Sequence changes in a VH/VL binder against a halobacterial output domain

The target is a Halobacterial output domain-containing protein from Haloferacales, and the sequence used here may be one domain of it: MTNSKVRDGRVAAQIQRTHVGGYQTSCGTEKPSTAVVLAVAKIIGTDPLALPQLAGTIDPDALDSIITNGDGDAQVTFGYASCDITVTNDKEIRIITNSE
The starting binder is an antibody Fv, a VH and a VL, with residues numbered sequentially along each chain: VH: DVQLQESGPSLVKPSQTLSLTCSVTGDSVTSDSWSWIRKFPGNRLEYMGYVDDDGDTDYNPSLKSRISITRDTSKNQYYLDLNSVTTEDTATYYCANKDFNYWGQGTLVTVSA VL: DIVLTQSPATLSVTPGNSVSLSCRASQSVLKYLHWYQQKSHESPRLLIKFVSRSLSGIPSRFSGSGSGTDFTLSINSVETEDFGMYFCQQNYNDLLTFGGGTKLEIK

Structure prediction before any mutation:
Amino acid sequence: MTNSKVRDGRVAAQIQRTHVGGYQTSCGTEKPSTAVVLAVAKIIGTDPLALPQLAGTIDPDALDSIITNGDGDAQVTFGYASCDITVTNDKEIRIITNSE
Amino acid sequence: DVQLQESGPSLVKPSQTLSLTCSVTGDSVTSDSWSWIRKFPGNRLEYMGYVDDDGDTDYNPSLKSRISITRDTSKNQYYLDLNSVTTEDTATYYCANKDFNYWGQGTLVTVSA
Amino acid sequence: DIVLTQSPATLSVTPGNSVSLSCRASQSVLKYLHWYQQKSHESPRLLIKFVSRSLSGIPSRFSGSGSGTDFTLSINSVETEDFGMYFCQQNYNDLLTFGGGTKLEIK
């Protein structure tokens, strides 16, 4: 598991490994679509540019619209880069990797 | 291979502090997070809390005023202290790692006058 | 608190028959639902993570399904070593909770 922090007084989004397994983080200041790619890249330990394009799996603008326009219980679950991804309307991202 | 074993008294009087030890072998206590879970008569399981690899703790809110989980890295042990016990704290107490794939055998603690 | 309700409380089965054990959550836990077996005088044993992912060494007759609020543990062709307690557990939020258990016993 990798924690990253930003100097200069900003609080960095942390990726937390949860009990039993899985990872959780927040979108922070990023759009949901961007936050997913960045989180998966950190968990896998690779350059974000080395991951498949998110658009090949799910429409990034549609994801961002569903989560940002939130109807209280909105959530989107999809597979990406061999991970199971769930993004909820509170802008939390939950990730289960293939190795789980 | 990781092994956990609980130890401590089997009988505690009401209002006293219940103190248990978990001895960890096959890994360092600083390499994982370590939890306490208890099972009441009637088979109800309750997560109590953990201590992480940095020594920080997280507790079940229902116990937060009475519980302390600590560790001793030199003895490779971690501990449960539960203050001000009542008969409702009678349970089998388990230690476990964060992933819940390693458990101790459990120790029955009876709280009785 | 997320309450997990398991049913039935007790399930009597003749070895060789198949059974399904139910776990219902008071709110969605997505797929963050796990199953444990506990035999008499033993510690809980993690069987299945994330609804349907069996741990190494778990017999293939155990399988899990469901999502959200309704989950099932299935045991195809129950064997005598399978009798004992079964618990579900969620880690969707920081306060981990367990179901009340189903006792699987010989008919």
The structures and the outcomes below are all computed, not measured, so every statement about binding is a prediction from modelled complexes.

The first mutant combines VH T30→S/D52→N/N101→Q with VL K31→R. In the starting design, the three VH residues, one in each heavy-chain CDR, have no steady contact with the target. VL K31, in CDR-L1, forms a salt bridge with target D84 and rests against target I96. The mutant falls far behind the starting design in the prediction, which therefore remains the working design. The model no longer places the mutant with confidence, so there are no new contacts to read. Arginine keeps the positive charge of lysine, so charge alone does not explain the loss, and the four changes cannot be separated.

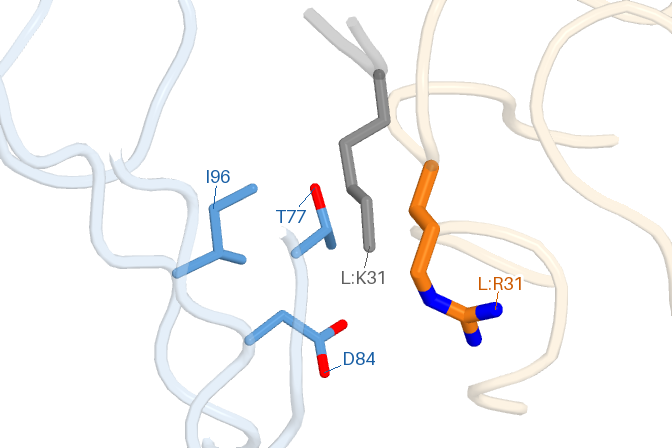
VL K31→R near target T77, D84 and I96, with the old side chain in gray, the new one in orange and the target's residues in blue. Only one of the repeated predictions is pictured each time, with dashes for its possible hydrogen bonds; the discussion ignores those that don't recur across predictions.

The next mutant carries a single change, VH D99→F, in CDR-H3. D99 forms a salt bridge with target R17 and also lies against target V20. The mutant is far less likely to bind, by the model, and the working design is kept. No reliable placement emerges for F99. A plausible reason is that phenylalanine has no negative charge with which to answer R17.

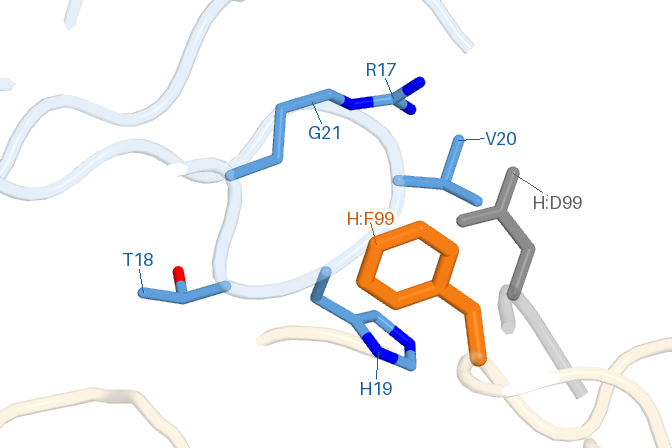
VH D99→F near target R17, T18, H19, V20 and G21.

VL Y32→M/K49→R changes two light-chain positions at once. Y32, in CDR-L1, lies against target R94 and I96. K49, a framework residue, forms a salt bridge with target E100 and hydrogen-bonds through its side chain to the backbone of V20, although it also sits close to the like-charged R17. This mutant strongly underperforms in silico, and the working design does not change. Its binding pose is too uncertain to show what M32 and R49 would touch. Methionine lacks the aromatic ring of tyrosine, which may matter beside R94, but the pair cannot be untangled.

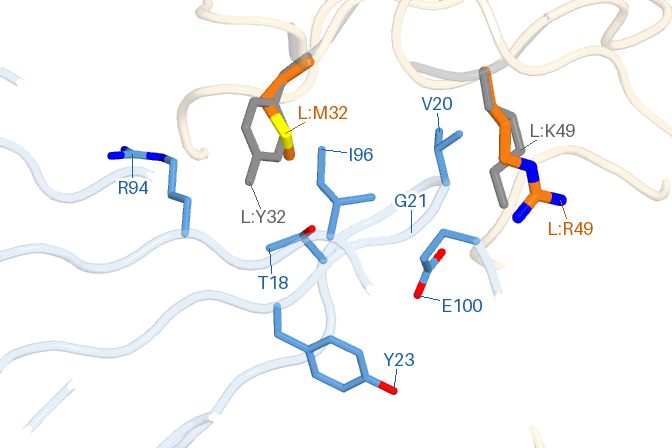
VL K49→R and Y32→M, laid onto the earlier design's pose, near target T18, V20, G21, Y23, R94, I96 and E100.

Another light-chain pair is VL F50→L/Y92→F. F50, in CDR-L2, covers target G21, I96 and E100, while Y92, in CDR-L3, lies against target R94. Computed binding goes down by a large amount, and the working design stands. Again the model settles on no dependable arrangement. Leucine is smaller than phenylalanine and not aromatic, and F92 lacks the hydroxyl of tyrosine; either loss could contribute, and the contacts do not say which.

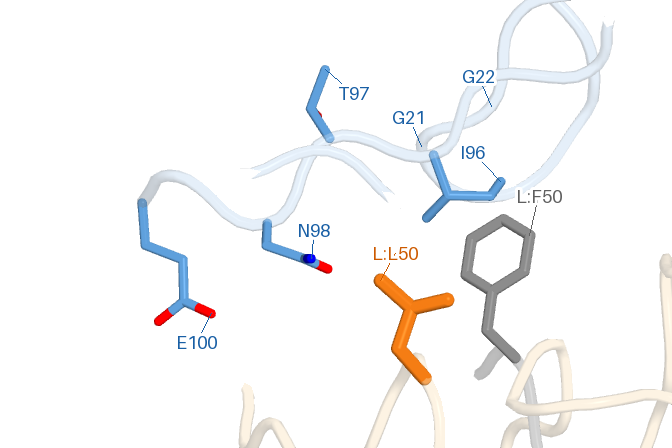
VL F50→L near target G21, G22, I96, T97, N98 and E100.

VL K31→A tests the CDR-L1 lysine alone. In the working design this residue still pairs with target D84 and touches I96. Its replacement by alanine is predicted to be very harmful, so the change is not carried forward. The mutant has no trustworthy pose, but the likely reason is simple: alanine has neither the charge to pair with D84 nor the length of lysine.

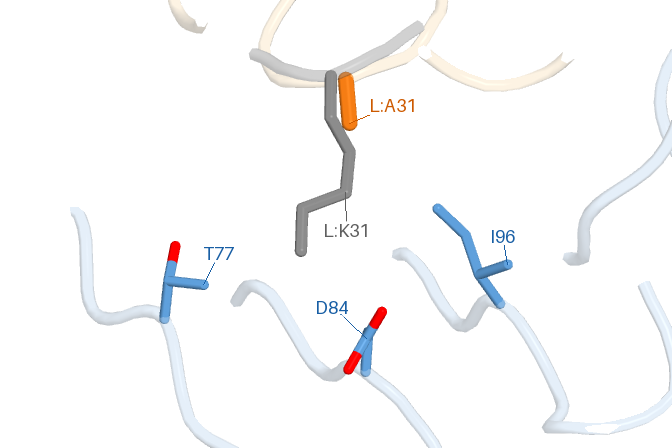
VL K31→A, laid onto the earlier design's pose, near target T77, D84 and I96.

VL H34→V/R53→S joins a CDR-L1 change to one in CDR-L2. H34 lies against target V20. R53 has more to do: it forms a salt bridge with target D84, hydrogen-bonds through its side chain to the backbone of T97 and rests against E100. The mutant comes out far behind in the prediction, and the working design is retained. Its placement is not resolved with confidence. Serine cannot replace the positive charge of R53 opposite D84, which may account for part of the loss, though the effect of H34→V is not isolated.

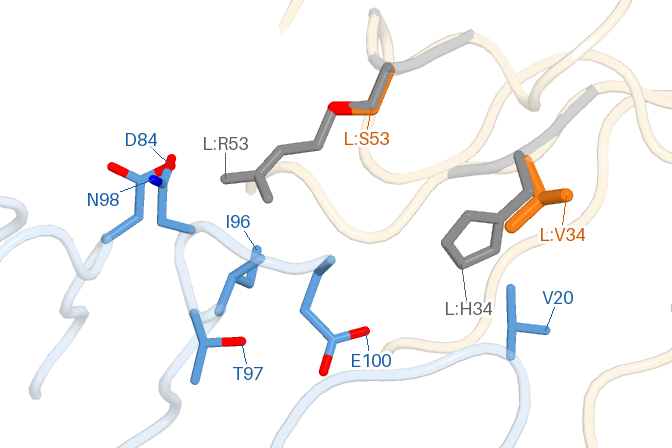
VL R53→S and H34→V, laid onto the earlier design's pose, near target V20, D84, I96, T97, N98 and E100.

VL Y92→W is a single change in CDR-L3, where Y92 touches only target R94. The mutant outperforms the working design in silico and replaces it. W92 now reaches target T86 and T88 as well as R94, and its backbone hydrogen-bonds to R94. Elsewhere, VH Y47 gains contact with H19, while VL K49 gives up its hydrogen bond to the backbone of V20. The larger aromatic side chain probably helps by covering more of the target's surface.

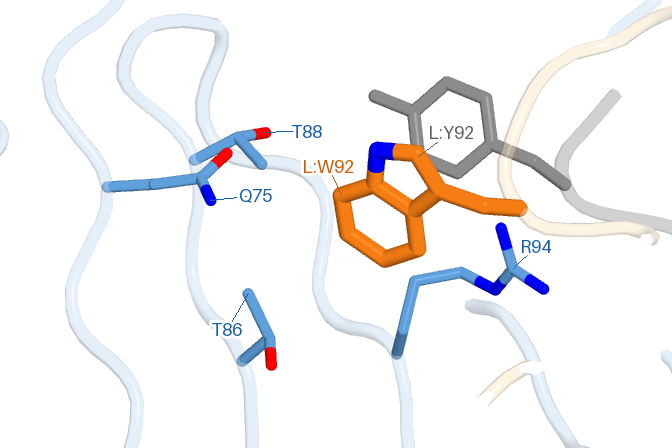
VL Y92→W near target Q75, T86, T88 and R94.

The following mutant, VH D56→N/K98→G with VL K31→R/W92→K, starts from the design with W92. D56, in CDR-H2, has no steady contact. K98, in CDR-H3, hydrogen-bonds through its side chain to the backbone of target R17, touches T18 and H19, and shares a backbone-to-backbone hydrogen bond with V20. K31 pairs with D84, and W92 covers T86, T88 and R94. The four changes together make the binder much less likely to bind, by the model, and the working design stays as it is. No confident arrangement is found. One likely contributor is W92→K, which exchanges a broad aromatic surface for a positive charge near the positively charged R94, but the blame cannot be assigned to it alone.

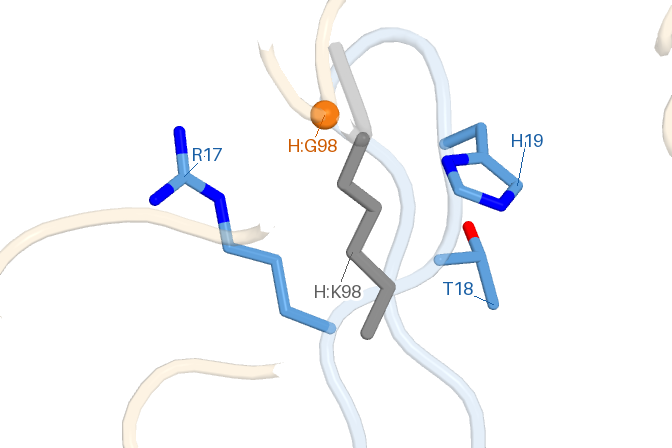
VH K98→G near target R17, T18 and H19.

VL L96→P changes a CDR-L3 residue that rests against target H19. Computed binding goes down sharply, and the mutant is set aside. P96 still touches H19, but VH S35 loses its hydrogen bond to H19 and W92 loses its contact with T88. These modest losses do not fully explain so large a drop.

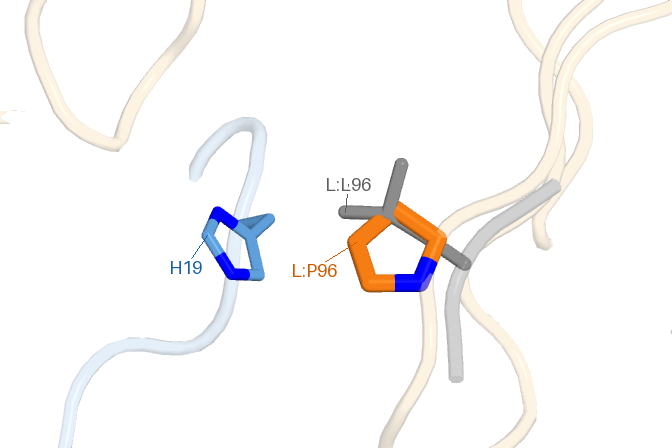
VL L96→P near target H19.

VL F50→M tests the CDR-L2 phenylalanine on its own. In the working design F50 lies against target V20, G21 and I96. The change is predicted to be very harmful, and F50 is kept. The binder adopts a different pose, in which M50 touches D84 instead of its former partners. Methionine is flexible and not aromatic, so it may be a poor substitute for the phenylalanine ring here.

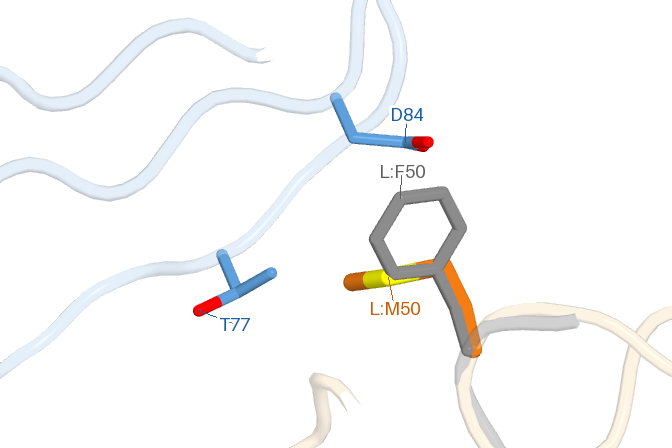
VL F50→M near target T77 and D84, with the old binder laid onto the new pose.

VH K98→F is joined by VL N93→S. K98 makes the same CDR-H3 contacts with R17, T18, H19 and V20 described above, whereas N93, in CDR-L3, has no steady contact. This mutant comes out ahead in the prediction and becomes the working design. F98 lies against R17, T18 and H19, and its backbone hydrogen-bonds to H19; S93 still touches nothing steadily. Removing a positive charge close to R17 while adding aromatic surface may favor the complex, although the two changes were not tested apart.

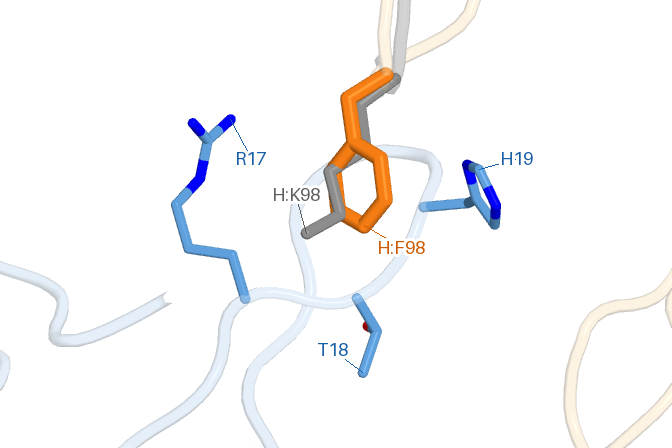
VH K98→F near target R17, T18 and H19.

VL L95→P replaces a CDR-L3 residue with no steady contact with the target. The change is predicted to be harmless, neither helping nor hurting noticeably, and the working design is left as it was. P95 makes no steady contact either, which fits the flat result.

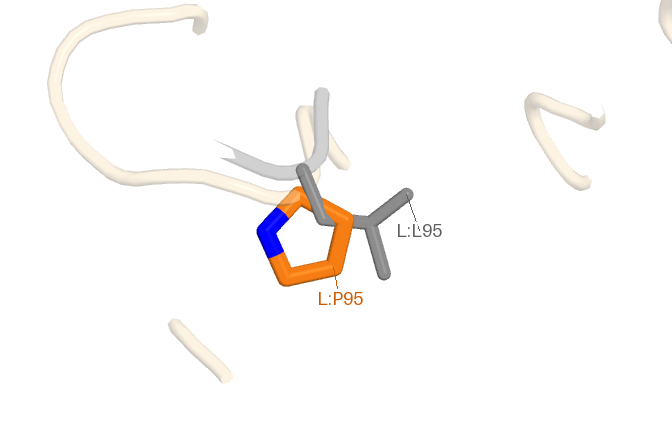
VL L95→P, with no target residue close enough to be drawn.

A further set combines VH F98→G with VL L30→F/K31→R/W92→Q. F98 covers R17, T18 and H19; L30, in CDR-L1, touches T86; K31 pairs with D84; and W92 spans T86, T88 and R94. The mutant underperforms badly in silico, and none of its changes is kept. The model gives no firm placement. Two large aromatic side chains disappear at once, a likely source of trouble, but the set does not show how much each change costs.

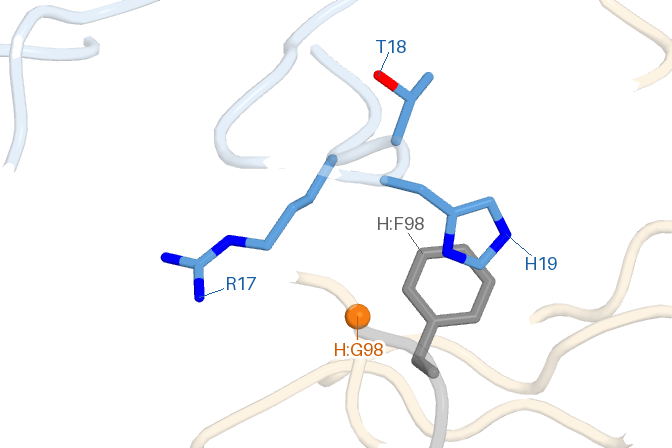
VH F98→G near target R17, T18 and H19.

VH S33→D/T57→A is combined with VL H34→F/L95→P. S33 in CDR-H1, T57 in CDR-H2 and L95 in CDR-L3 have no steady contacts, while H34 lies against target V20. The mutant is more likely to bind, by the model, and all four changes enter the working design. F34 keeps the contact with V20, and VH F100 and VL L46 now touch V20 too; the side chain of K49 again hydrogen-bonds to its backbone. D33, A57 and P95 remain without steady contacts. A nonpolar ring at position 34 plausibly suits V20 better than histidine, but the gain belongs to the group.

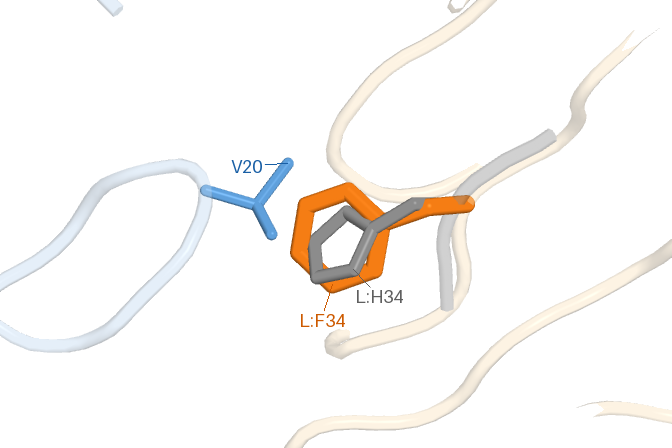
VL H34→F near target V20.

VH D33→Y/F98→N with VL F34→H/W92→F alters four positions again. D33 touches nothing steadily, F98 covers R17, T18 and H19, F34 lies against V20, and W92 spans T86, T88 and R94. The mutant falls far behind in the prediction, so the working design holds. It still forms many contacts: Y33 reaches R17, N98 hydrogen-bonds to H19 and to the backbone of T18, H34 stays against V20, and VH D54 and D56 form salt bridges with target K5. F92, however, touches only R94, and both D99 and F100 lose contact with V20. The added polar contacts may not repay the lost nonpolar and aromatic cover.

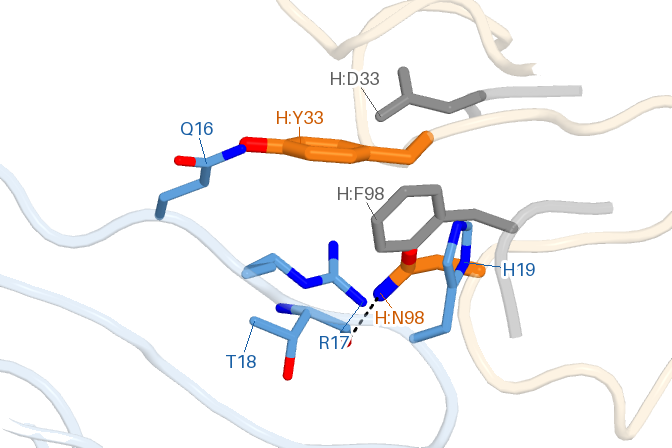
VH F98→N and D33→Y near target Q16, R17, T18 and H19.

VH D52→S changes a CDR-H2 residue with no steady contact. Computed binding is essentially level with that of the working design, which is not replaced. S52 comes only marginally within reach of target K5, consistent with a position that matters little.

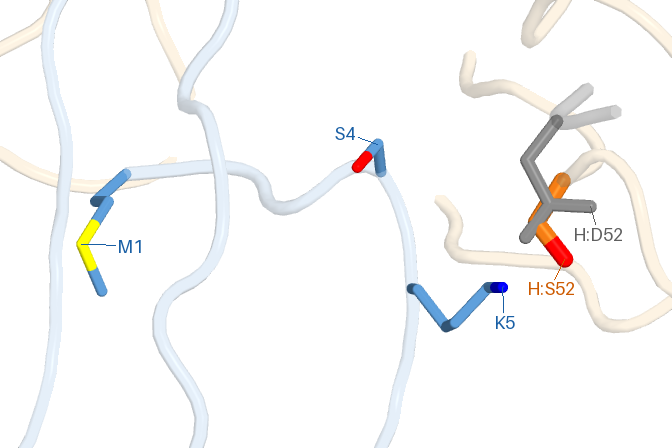
VH D52→S near target M1, S4 and K5.

VH F98→G isolates the CDR-H3 phenylalanine, which lies against R17, T18 and H19 and hydrogen-bonds to H19 through its backbone. The mutant is far less likely to bind, by the model, and F98 stays. G98 keeps the backbone hydrogen bond to H19 and gains one with the backbone of V20, but the pose shifts, and L46 and K49 lose their contacts with V20. Since backbone bonding survives, the missing aromatic side chain is the likeliest cause.

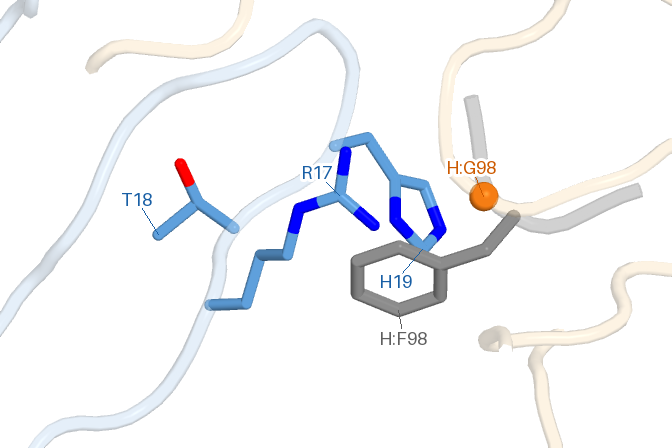
VH F98→G near target R17, T18 and H19.

The best design overall is therefore the one carrying VH S33→D/T57→A/K98→F and VL H34→F/Y92→W/N93→S/L95→P, predicted to be far better than the starting binder: VH: DVQLQESGPSLVKPSQTLSLTCSVTGDSVTSDDWSWIRKFPGNRLEYMGYVDDDGDADYNPSLKSRISITRDTSKNQYYLDLNSVTTEDTATYYCANFDFNYWGQGTLVTVSA VL: DIVLTQSPATLSVTPGNSVSLSCRASQSVLKYLFWYQQKSHESPRLLIKFVSRSLSGIPSRFSGSGSGTDFTLSINSVETEDFGMYFCQQNWSDPLTFGGGTKLEIK

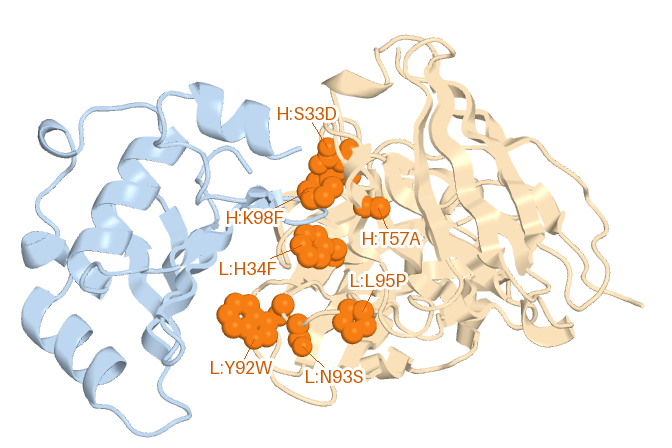
The whole final complex, with the target in pale blue, the binder in pale orange and the side chains that differ from the start as orange spheres.

Taken together, the predictions favor a binder that meets this target with aromatic surface flanked by well-placed charges. At VH 98, phenylalanine covers R17, T18 and H19, and glycine alone is very costly. At VL 92, tryptophan improves on tyrosine by spanning T86, T88 and R94; lysine, glutamine and phenylalanine appear there only in losing combinations. VL 50 calls for phenylalanine, since methionine alone fails and leucine fails in company. VH D99 should stay acidic to pair with R17, and VL K31 should stay lysine opposite D84: alanine fails alone, and arginine fails each time, though always with other changes. VL L96 is best left in place, even though its contacts do not fully explain why. VL Y32, K49 and R53 also deserve caution, but they were changed only in pairs. Phenylalanine at VL 34 is compatible with V20, without proof that it drives the gain. Positions that touch little, such as VL 95 and VH 52, tolerate the single changes tried and offer little leverage. The predictions advise against removing aromatic cover or a paired charge in exchange for a few new polar contacts.